# Antibody replacements against an ASCH domain-containing protein

The target is an ASCH domain-containing protein from Rhodobacterales.

Target sequence: MATLHLPLKGVYFDQIKSGEKVEEYRLATPFWVKRIEGREYDGIELAKGYPPKGDTSRRITRQWRGYRKTTITHPHFGPDPVEVYAIRVNP

Starting antibody Fv, with heavy (HC) and light (LC) chains each numbered sequentially: VH: QVQLVQSGSELKKPGASVKVSCKASGYTFTDYFLHWVRQAPGQGLEWMGWINTNTGETTYADDFKGRFVFSLDTSVSTAYLQISSLKAEDTAVYYCARNSRLNRELVYWGQGTLVTVSS VL: DIVMTQSPLSLPVTPGEPASISCKSSQSLYNEYFEVQSLAWYLQKPGQSPQLLIYWASTRFSGVPDRFSGSGSGTDFTLKISRVEAEDVGVYYCKQSKGLWAFGQGTKLEIK

Predicted complex (target, then binder):
């Protein structure tokens, strides 16, 4: 089994690191459908942006605890609901 | 199956009003926004705005603030476009359209309603 | 307001030949949170309501033939048809959903 890699914007990475953010959202793009739908992983590697290999200060790991399919609204995307994968990234 | 069925064509004189209906079926009406799109004869598509079918909240494109009013009757799953003080330049086909929760794009369209404003 | 500019406005094409349509926006259409381009392509065939072809700049909508492809990012986008067929005639519109929504002016594709 493999590790799911999630690159993130710095503010969202920091929120996950602190435990403030418990789910990470991805749109159902063809890329994410292939990687998430019906899949199981050994763990999750979260990265602050796209750090060079070996930069541990911008990487954290989490246990894979699955995902749910849900609908959210997001102020920076639009007022109408959108379907997402909600990946659990903290207990 | 998702369907949007619009009211029939209208012939109006300048200064009158018109109310175009868009009846939805095949889904939960209040779960999706409805959009209105105008197309004048021989011209391109113009996004007019949307209405939140759950709250009734509206957003209008700048060119459609004023004489154009979106409304709802959720008891019959119907959205309305009302145009007051009709002008000759309001002559157009008016479409209603529903977004998709997958991608927010306009996937389901009504057949269009021709409104003709002529003296 | 985000202005959408298409070119060309008229595109006569010989059947079997490729076609390319440009769409430029006055501001970036990139959504930083979801990392998608808020750009779609629609086709309106003669006498029909518009239909979605491409969303997120490059994702084909269900049922759209693979001869249609979209590309681009930021402010510059392209729709390509690898081999034009007679059924492809109509008017193509780009549309942005980053701000208040807006269509481009349309590109009329005709068989010459």
């Amino acid at each position: 089994m493999a590790t799911l890699h999630l690159p993130l914007k710095g503010v969202y990475f920091d929120q996950i690191k602190s435990g403030e953010k418990v789910e990470e959202y991805r749109l159902a793009t063809p890329f994410w459908v292939k990687r998430i739908e019906g899949r199981e992983y050994d763990g999750i590697e979260l990265a602050k942006g796209y750090p060079p290999k070996g930069d541990t200060s911008r990487r954290i790991t989490r246990q894979w605890r699955g995902y749910r399919k849900t609908t959210i609204t997001h102020p920076h995307f639009g007022p109408d609901p959108v379907e997402v994968y909600a990946i659990r990234v903290n207990p | 199956q998702v369907q949007l069925v619009q009211s029939g064509s209208e012939l109006k004189k300048p200064g009158a009003s018109v109310k175009v209906s868009c009846k939805a079926s095949g889904y939960t009406f209040t779960d999706y926004f409805l959009h209105w799109v105008r197309q004048a004869p021989g011209q391109g598509l113009e996004w007019m705005g949307w209405i939140n079918t759950n709250t009734g909240e509206t957003t209008y494109a700048d060119d459609f603030k004023g004489r154009f009013v979106f409304s709802l009757d959720t008891s019959v799953s119907t959205a309305y476009l009302q145009i007051s003080s009709l002008k000759a330049e309001d002559t157009a086909v008016y479409y209603c359209a529903r977004n998709s929760r997958l991608n927010r794009e306009l996937v389901y369209w009504g057949q269009g309603t021709l409104v003709t404003v002529s003296s | 307001d985000i202005v959408m500019t298409q070119s060309p406005l008229s595109l006569p094409v010989t059947p079997g030949e490729p076609a390319s349509i440009s769409c430029k926006s006055s501001q970036s259409l990139y959504n930083e949170y979801f990392e998608v381009q808020s750009l779609a392509w629609y086709l309106q065939k003669p006498g029909q309501s518009p239909q979605l072809l491409i969303y997120w700049a490059s994702t084909r909508f269900s049922g759209v033939p693979d001869r249609f492809s979209g590309s681009g990012s930021g402010t510059d986008f392209t729709l390509k048809i690898s081999r034009v067929e007679a059924e492809d005639v109509g008017v193509y519109y780009c549309k942005q959903s980053k701000g208040l929504w807006a269509f481009g002016q349309g590109t009329k594709l005709e068989i010459k």

All structures and effects on binding are a model's predictions, not measurements.

## Trial 1: LC glutamate 32 to isoleucine, LC tyrosine 33 to glutamate

The starting design is the first template, the best design so far. In its first LC loop, LC Glu32 grazes target Lys9, while LC Tyr33 rests against target Tyr12 and His74. The variant is predicted to bind far worse and is discarded. The model cannot place it reliably; losing an aromatic ring, or the acid near Lys9, could be responsible.

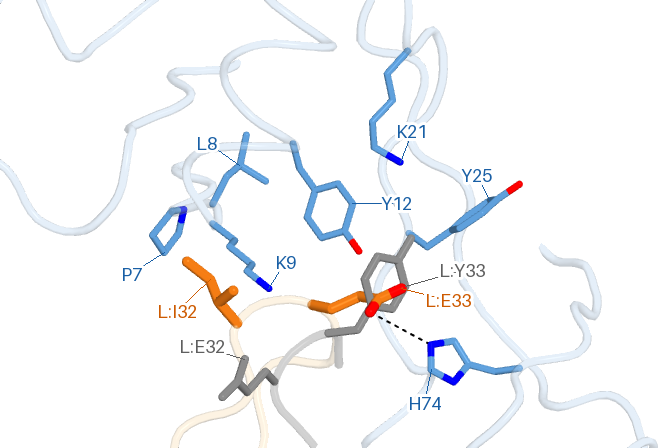
Replacements at LC 32 and 33 near target Lys9, Tyr12 and His74, with old side chains gray, new ones orange and target residues blue. The close-ups each come from a single predicted structure, whose polar contacts are dashed; the description keeps to bonds found in a majority of the models.

## Trial 2: LC tyrosine 33 to methionine, LC threonine 59 to tyrosine

LC Tyr33 meets target Tyr12 and His74, and LC Thr59, in the second loop, touches target Pro30. The calculation strongly disfavors the pair, giving no dependable complex. Flexible methionine may substitute poorly for a flat ring, or tyrosine may crowd Pro30.

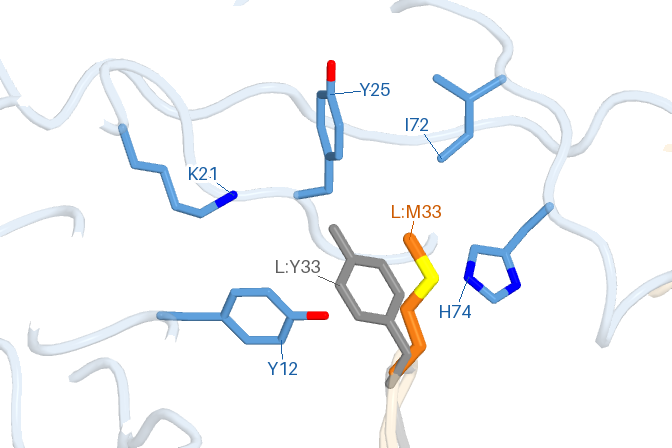
LC tyrosine 33 to methionine, near target Tyr12 and His74.

## Trial 3: HC phenylalanine 33 to glutamine, HC asparagine 99 to serine

HC Phe33, in the first loop, covers target Pro79, Asp80 and Pro81. HC Asn99, in the third, hydrogen-bonds to that aspartate. Predicted binding is far worse, and the binder's position becomes uncertain. Glutamine probably suits prolines less than an aromatic ring does, and serine may fall short of Asp80.

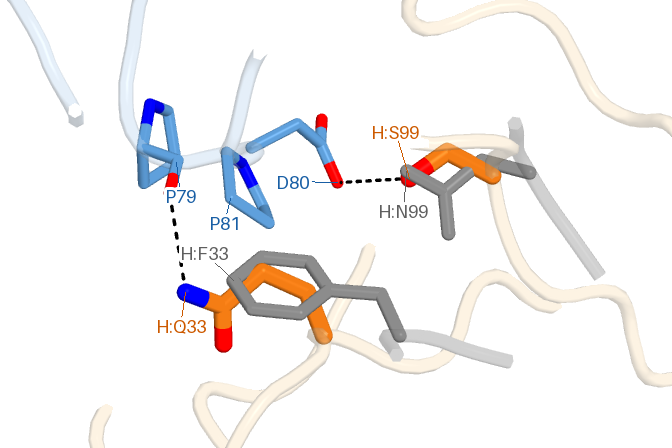
Replacements at HC 33 and 99 beside target Pro79, Asp80 and Pro81.

## Trial 4: HC arginine 101 to isoleucine, HC arginine 104 to proline

HC Arg101 touches target Thr71, Pro81 and Glu83, sharing a backbone hydrogen bond with Glu83. HC Arg104 lies against target Phe77, hydrogen-bonds to its backbone and forms a salt bridge with target Asp80. This pair is heavily disfavored by the calculation. No trustworthy structure emerges, but positive charge leaves an acidic patch, and proline may also distort the loop.

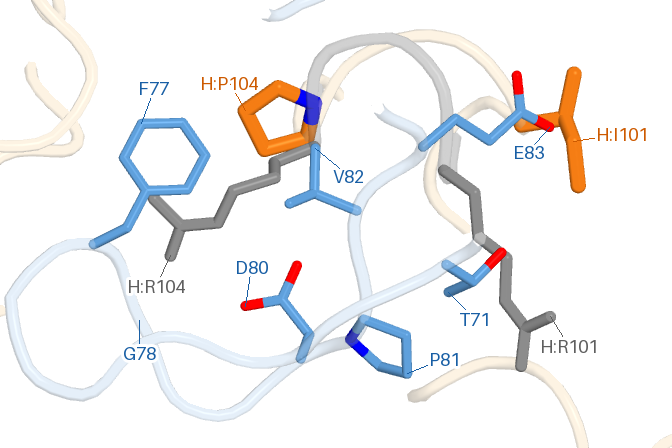
Replacements at HC 101 and 104, overlaid on the template's pose near target Phe77, Asp80 and Glu83.

## Trial 5: HC asparagine 99 to arginine, LC phenylalanine 34 to glutamate

HC Asn99 bonds to target Asp80, while LC Phe34 nestles among target Leu27, His74 and Phe77. The result is predicted to bind much worse, without a settled orientation. Burying an acid in this largely nonpolar site is probably costly, and arginine may be too long for asparagine's place.

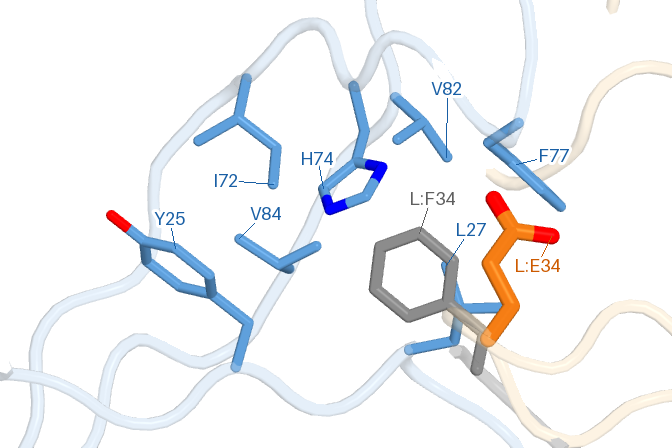
LC phenylalanine 34 to glutamate, overlaid on the template's pose near target Leu27, His74 and Phe77.

## Trial 6: HC arginine 101 to glutamine, LC tryptophan 56 to tyrosine

HC Arg101 runs beside target Thr71, Pro81 and Glu83; LC Trp56, in the second loop, covers target Ala28 and Thr29. The calculation strongly disfavors the variant and cannot position it convincingly. Glutamine could retain the backbone bond to Glu83, so lost charge or tyrosine's smaller surface seems a likelier cause.

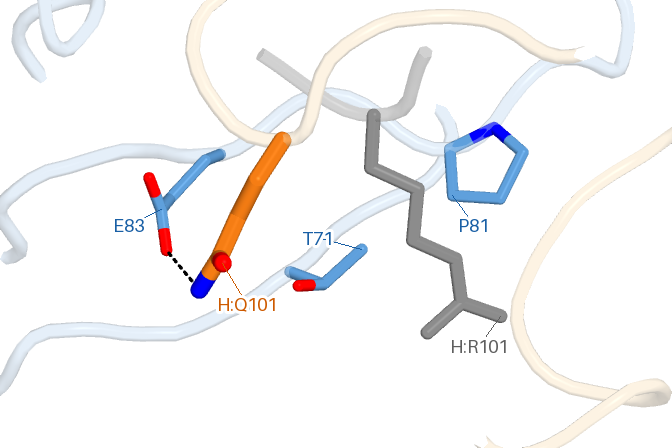
HC arginine 101 to glutamine, near target Thr71, Pro81 and Glu83.

## Trial 7: HC phenylalanine 33 to glycine, LC threonine 59 to isoleucine

HC Phe33 spans target Pro79 through Pro81, and LC Thr59 meets target Pro30. Together the replacements are predicted to bind far worse, with no credible complex. Glycine would leave the proline-rich loop partly uncovered, though this trial cannot separate the two effects.

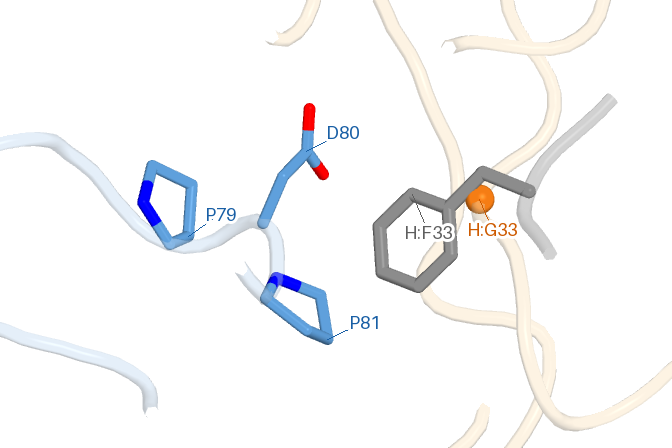
HC phenylalanine 33 to glycine, beside target Pro79, Asp80 and Pro81.

## Trial 8: HC arginine 101 to glutamine, LC phenylalanine 34 to isoleucine

HC Arg101 adjoins target Thr71, Pro81 and Glu83, while LC Phe34 contacts target Leu27, His74 and Phe77. The calculation disfavors this combination by a wide margin and leaves its geometry unresolved. Isoleucine is hydrophobic but may fit poorly between rings; the missing arginine could equally be to blame.

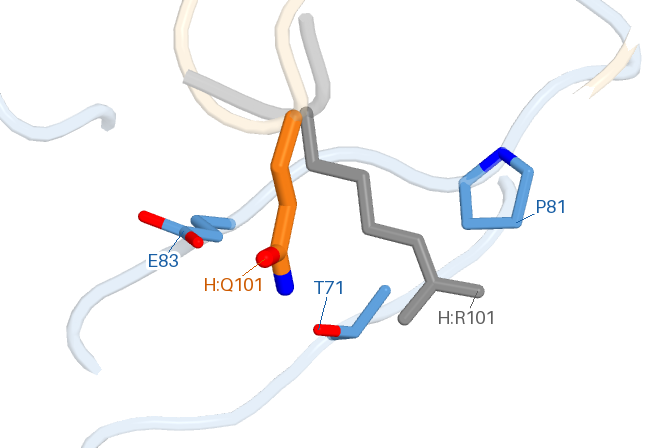
HC arginine 101 to glutamine, overlaid on the template's pose near target Thr71, Pro81 and Glu83.

## Trial 9: HC asparagine 99 to lysine, LC asparagine 31 to tyrosine

HC Asn99 hydrogen-bonds to target Asp80, and LC Asn31 to the backbone of target His76. Binding is predicted to be much worse, and no reliable arrangement appears. Either longer side chain might overshoot its hydrogen-bond partner.

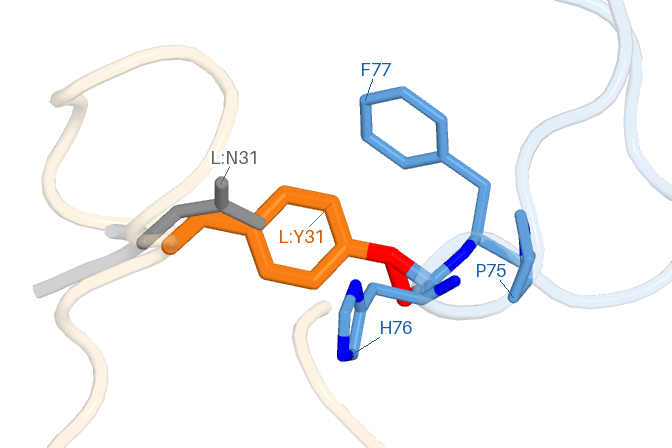
LC asparagine 31 to tyrosine, near target Pro75, His76 and Phe77.

## Trial 10: HC asparagine 99 to lysine, LC valine 36 to glycine

HC Asn99 engages target Asp80, and LC Val36 leans on target Leu27. The pair is sharply disfavored by the calculation, with its placement in doubt. Lysine's complementary charge may be useless without room for it, while glycine gives up a nonpolar contact and may loosen the loop.

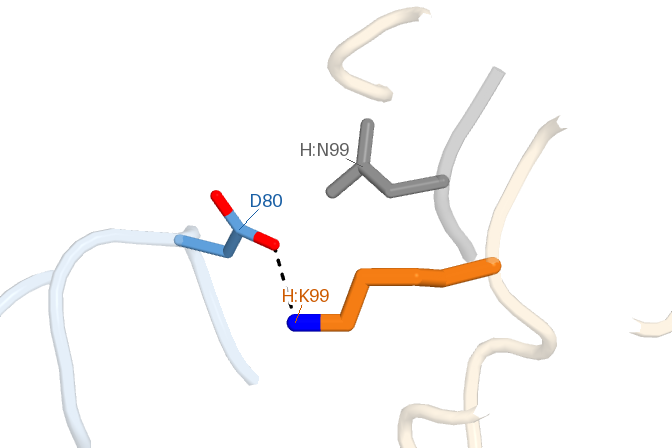
HC asparagine 99 to lysine, beside target Asp80.

## Trial 11: HC asparagine 99 to tyrosine, LC phenylalanine 34 to isoleucine

HC Asn99 pairs with target Asp80; LC Phe34 sits against target Leu27, His74 and Phe77. This variant is predicted to bind far worse and lacks a dependable structure. Shorter, basic and aromatic substitutes at HC 99 have all fared badly, suggesting a precise fit, although each came with another replacement. The template remains the starting design.

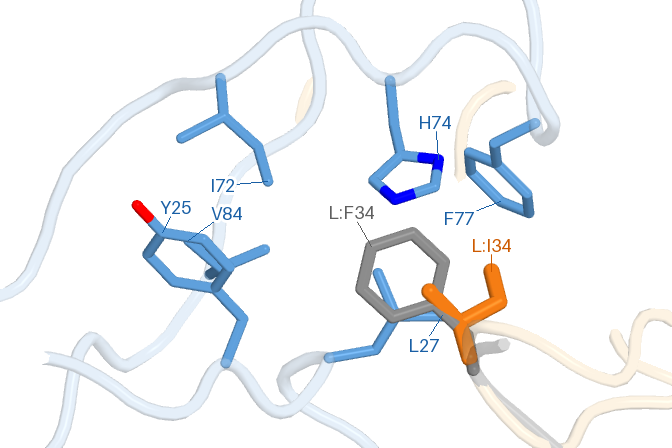
LC phenylalanine 34 to isoleucine, overlaid on the template's pose near target Leu27, His74 and Phe77.

## Trial 12: LC glutamate 32 to aspartate, LC threonine 59 to isoleucine

LC Glu32 only brushes target Lys9, and LC Thr59 touches target Pro30. The calculation favors this pair, which becomes the template.

LC Asp32 now rests against Lys9, and LC Ile59 reaches target Thr29 as well as Pro30. HC Leu102, HC Arg104 and LC Val36 gain contact with target Ala28, Val82 and Phe77, respectively. HC Arg101 loses its packing against target Glu83, and LC Trp56 leaves Ala28. A better-placed acid, added nonpolar surface or both may explain the gain. Since isoleucine is tolerated here, the glycine becomes the main suspect in trial 7.

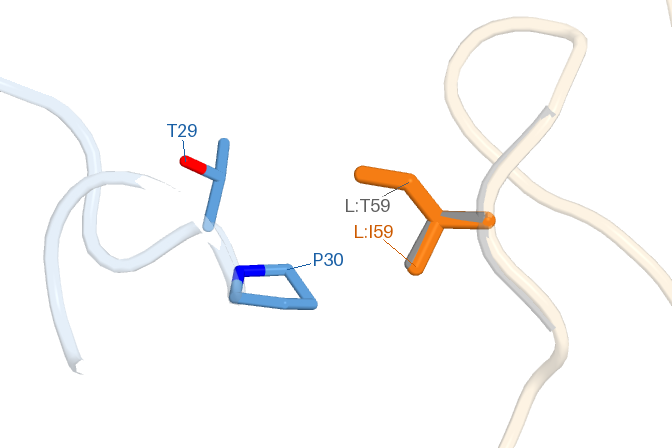
LC threonine 59 to isoleucine, beside target Thr29 and Pro30.

## Trial 13: LC tyrosine 55 to leucine, LC isoleucine 59 to valine

The framework residue LC Tyr55 skims target Pro30, while LC Ile59 covers target Thr29 and Pro30. The variant is predicted to bind worse, so the template stands.

LC Leu55 makes no lasting target contact, and LC Val59 keeps only Pro30. The new contacts of HC Leu102 and HC Arg104 disappear, as does one between LC Asn31 and target Phe77. HC Phe33 picks up target Pro81, and LC Trp56 regains target Ala28. The smaller side chains probably cover this edge less fully.

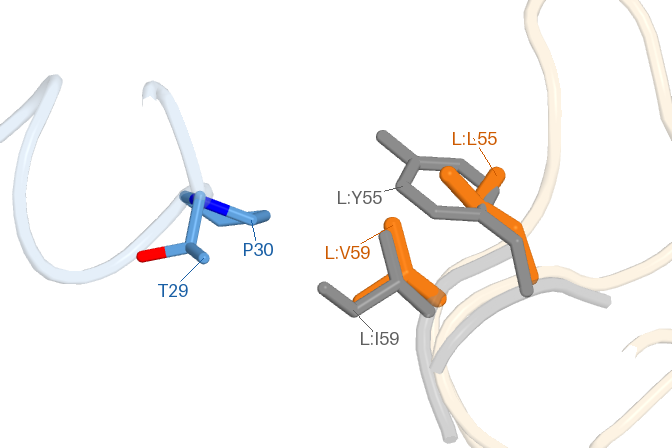
Replacements at LC 55 and 59 beside target Thr29 and Pro30.

## Trial 14: HC arginine 104 to histidine, LC aspartate 32 to proline

HC Arg104 bonds to the target's Phe77 backbone, bridges to Asp80 and touches Val82. LC Asp32 meets target Lys9. The calculation strongly disfavors the variant and finds no convincing complex, leaving the template unchanged. Short, mostly neutral histidine is unlikely to sustain the salt bridge, and proline removes an acid while constraining the loop.

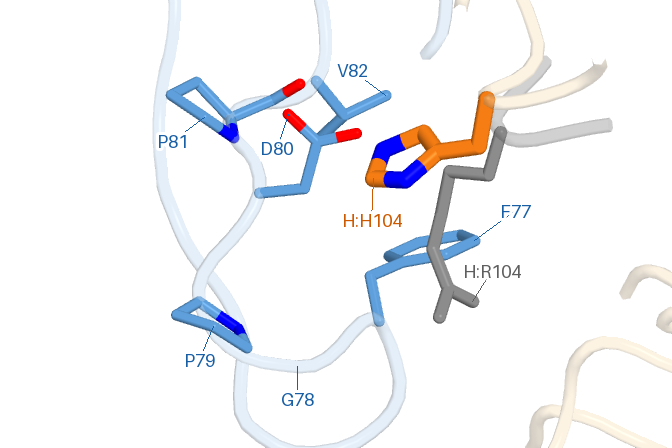
HC arginine 104 to histidine, near target Phe77, Asp80 and Val82.

## Trial 15: LC asparagine 31 to histidine, LC serine 38 to glutamine

LC Asn31 hydrogen-bonds to the target's His76 backbone and touches Phe77. LC Ser38, in the same loop, has no persistent target contact. The pair is predicted to bind far better and becomes the template.

LC His31 lies against target His74, His76 and Phe77 and hydrogen-bonds to the Pro75 backbone, while LC Gln38 reaches Phe77. LC Tyr33 adds hydrogen bonds to target Glu24 and the backbone of target Tyr25. Histidine may supply both a ring and a donor within less length than the tyrosine of trial 9, and glutamine may fill a gap. Their separate contributions are unknown.

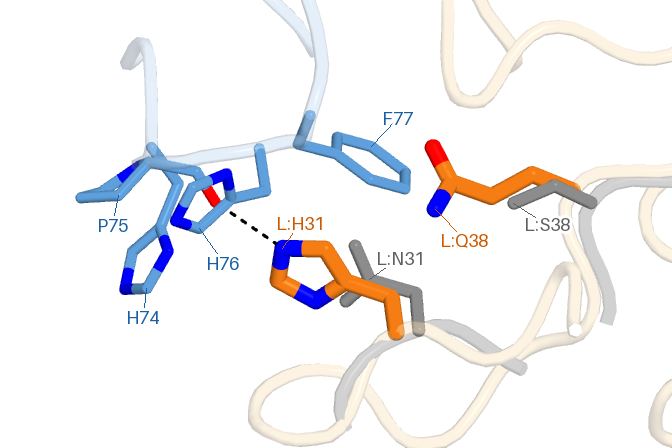
Replacements at LC 31 and 38 near target His74, Pro75, His76 and Phe77.

## The final design

The best design comes from trial 15 and carries LC His31, Asp32, Gln38 and Ile59. It is predicted to bind far better than the start, with a confidently modelled interface.

Final sequence: VH: QVQLVQSGSELKKPGASVKVSCKASGYTFTDYFLHWVRQAPGQGLEWMGWINTNTGETTYADDFKGRFVFSLDTSVSTAYLQISSLKAEDTAVYYCARNSRLNRELVYWGQGTLVTVSS VL: DIVMTQSPLSLPVTPGEPASISCKSSQSLYHDYFEVQQLAWYLQKPGQSPQLLIYWASIRFSGVPDRFSGSGSGTDFTLKISRVEAEDVGVYYCKQSKGLWAFGQGTKLEIK

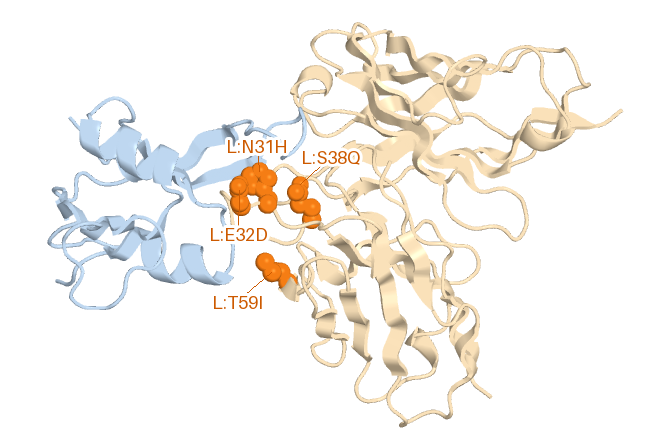
The final complex, with the target pale blue, the binder pale orange and replaced side chains as orange spheres.

## What the predictions favor

The target's loop from His74 to Pro81 is central. The predictions favor surrounding its Phe77 with LC His31, Phe34, Val36, Gln38 and Trp56, and covering its Pro79 with aromatic HC Phe33 and Trp50. Target Asp80 takes a compact hydrogen-bond donor, HC Asn99, and a long cation, HC Arg104, while HC Arg101 lies along target Glu83.

At the edges, the predictions favor LC Tyr33, with its ring against target Tyr12 and His74 and a hydroxyl available for hydrogen bonds. They also favor a short acid at LC 32, which forms a salt bridge with target Lys9 in the final model, and isoleucine at LC 59 over target Thr29 and Pro30.

They argue against trimming interface aromatics, removing the arginines, resizing HC Asn99, putting an acid at LC 34, or introducing glycine or proline at contact positions. Because every replacement came in a pair, each single-position preference remains an inference.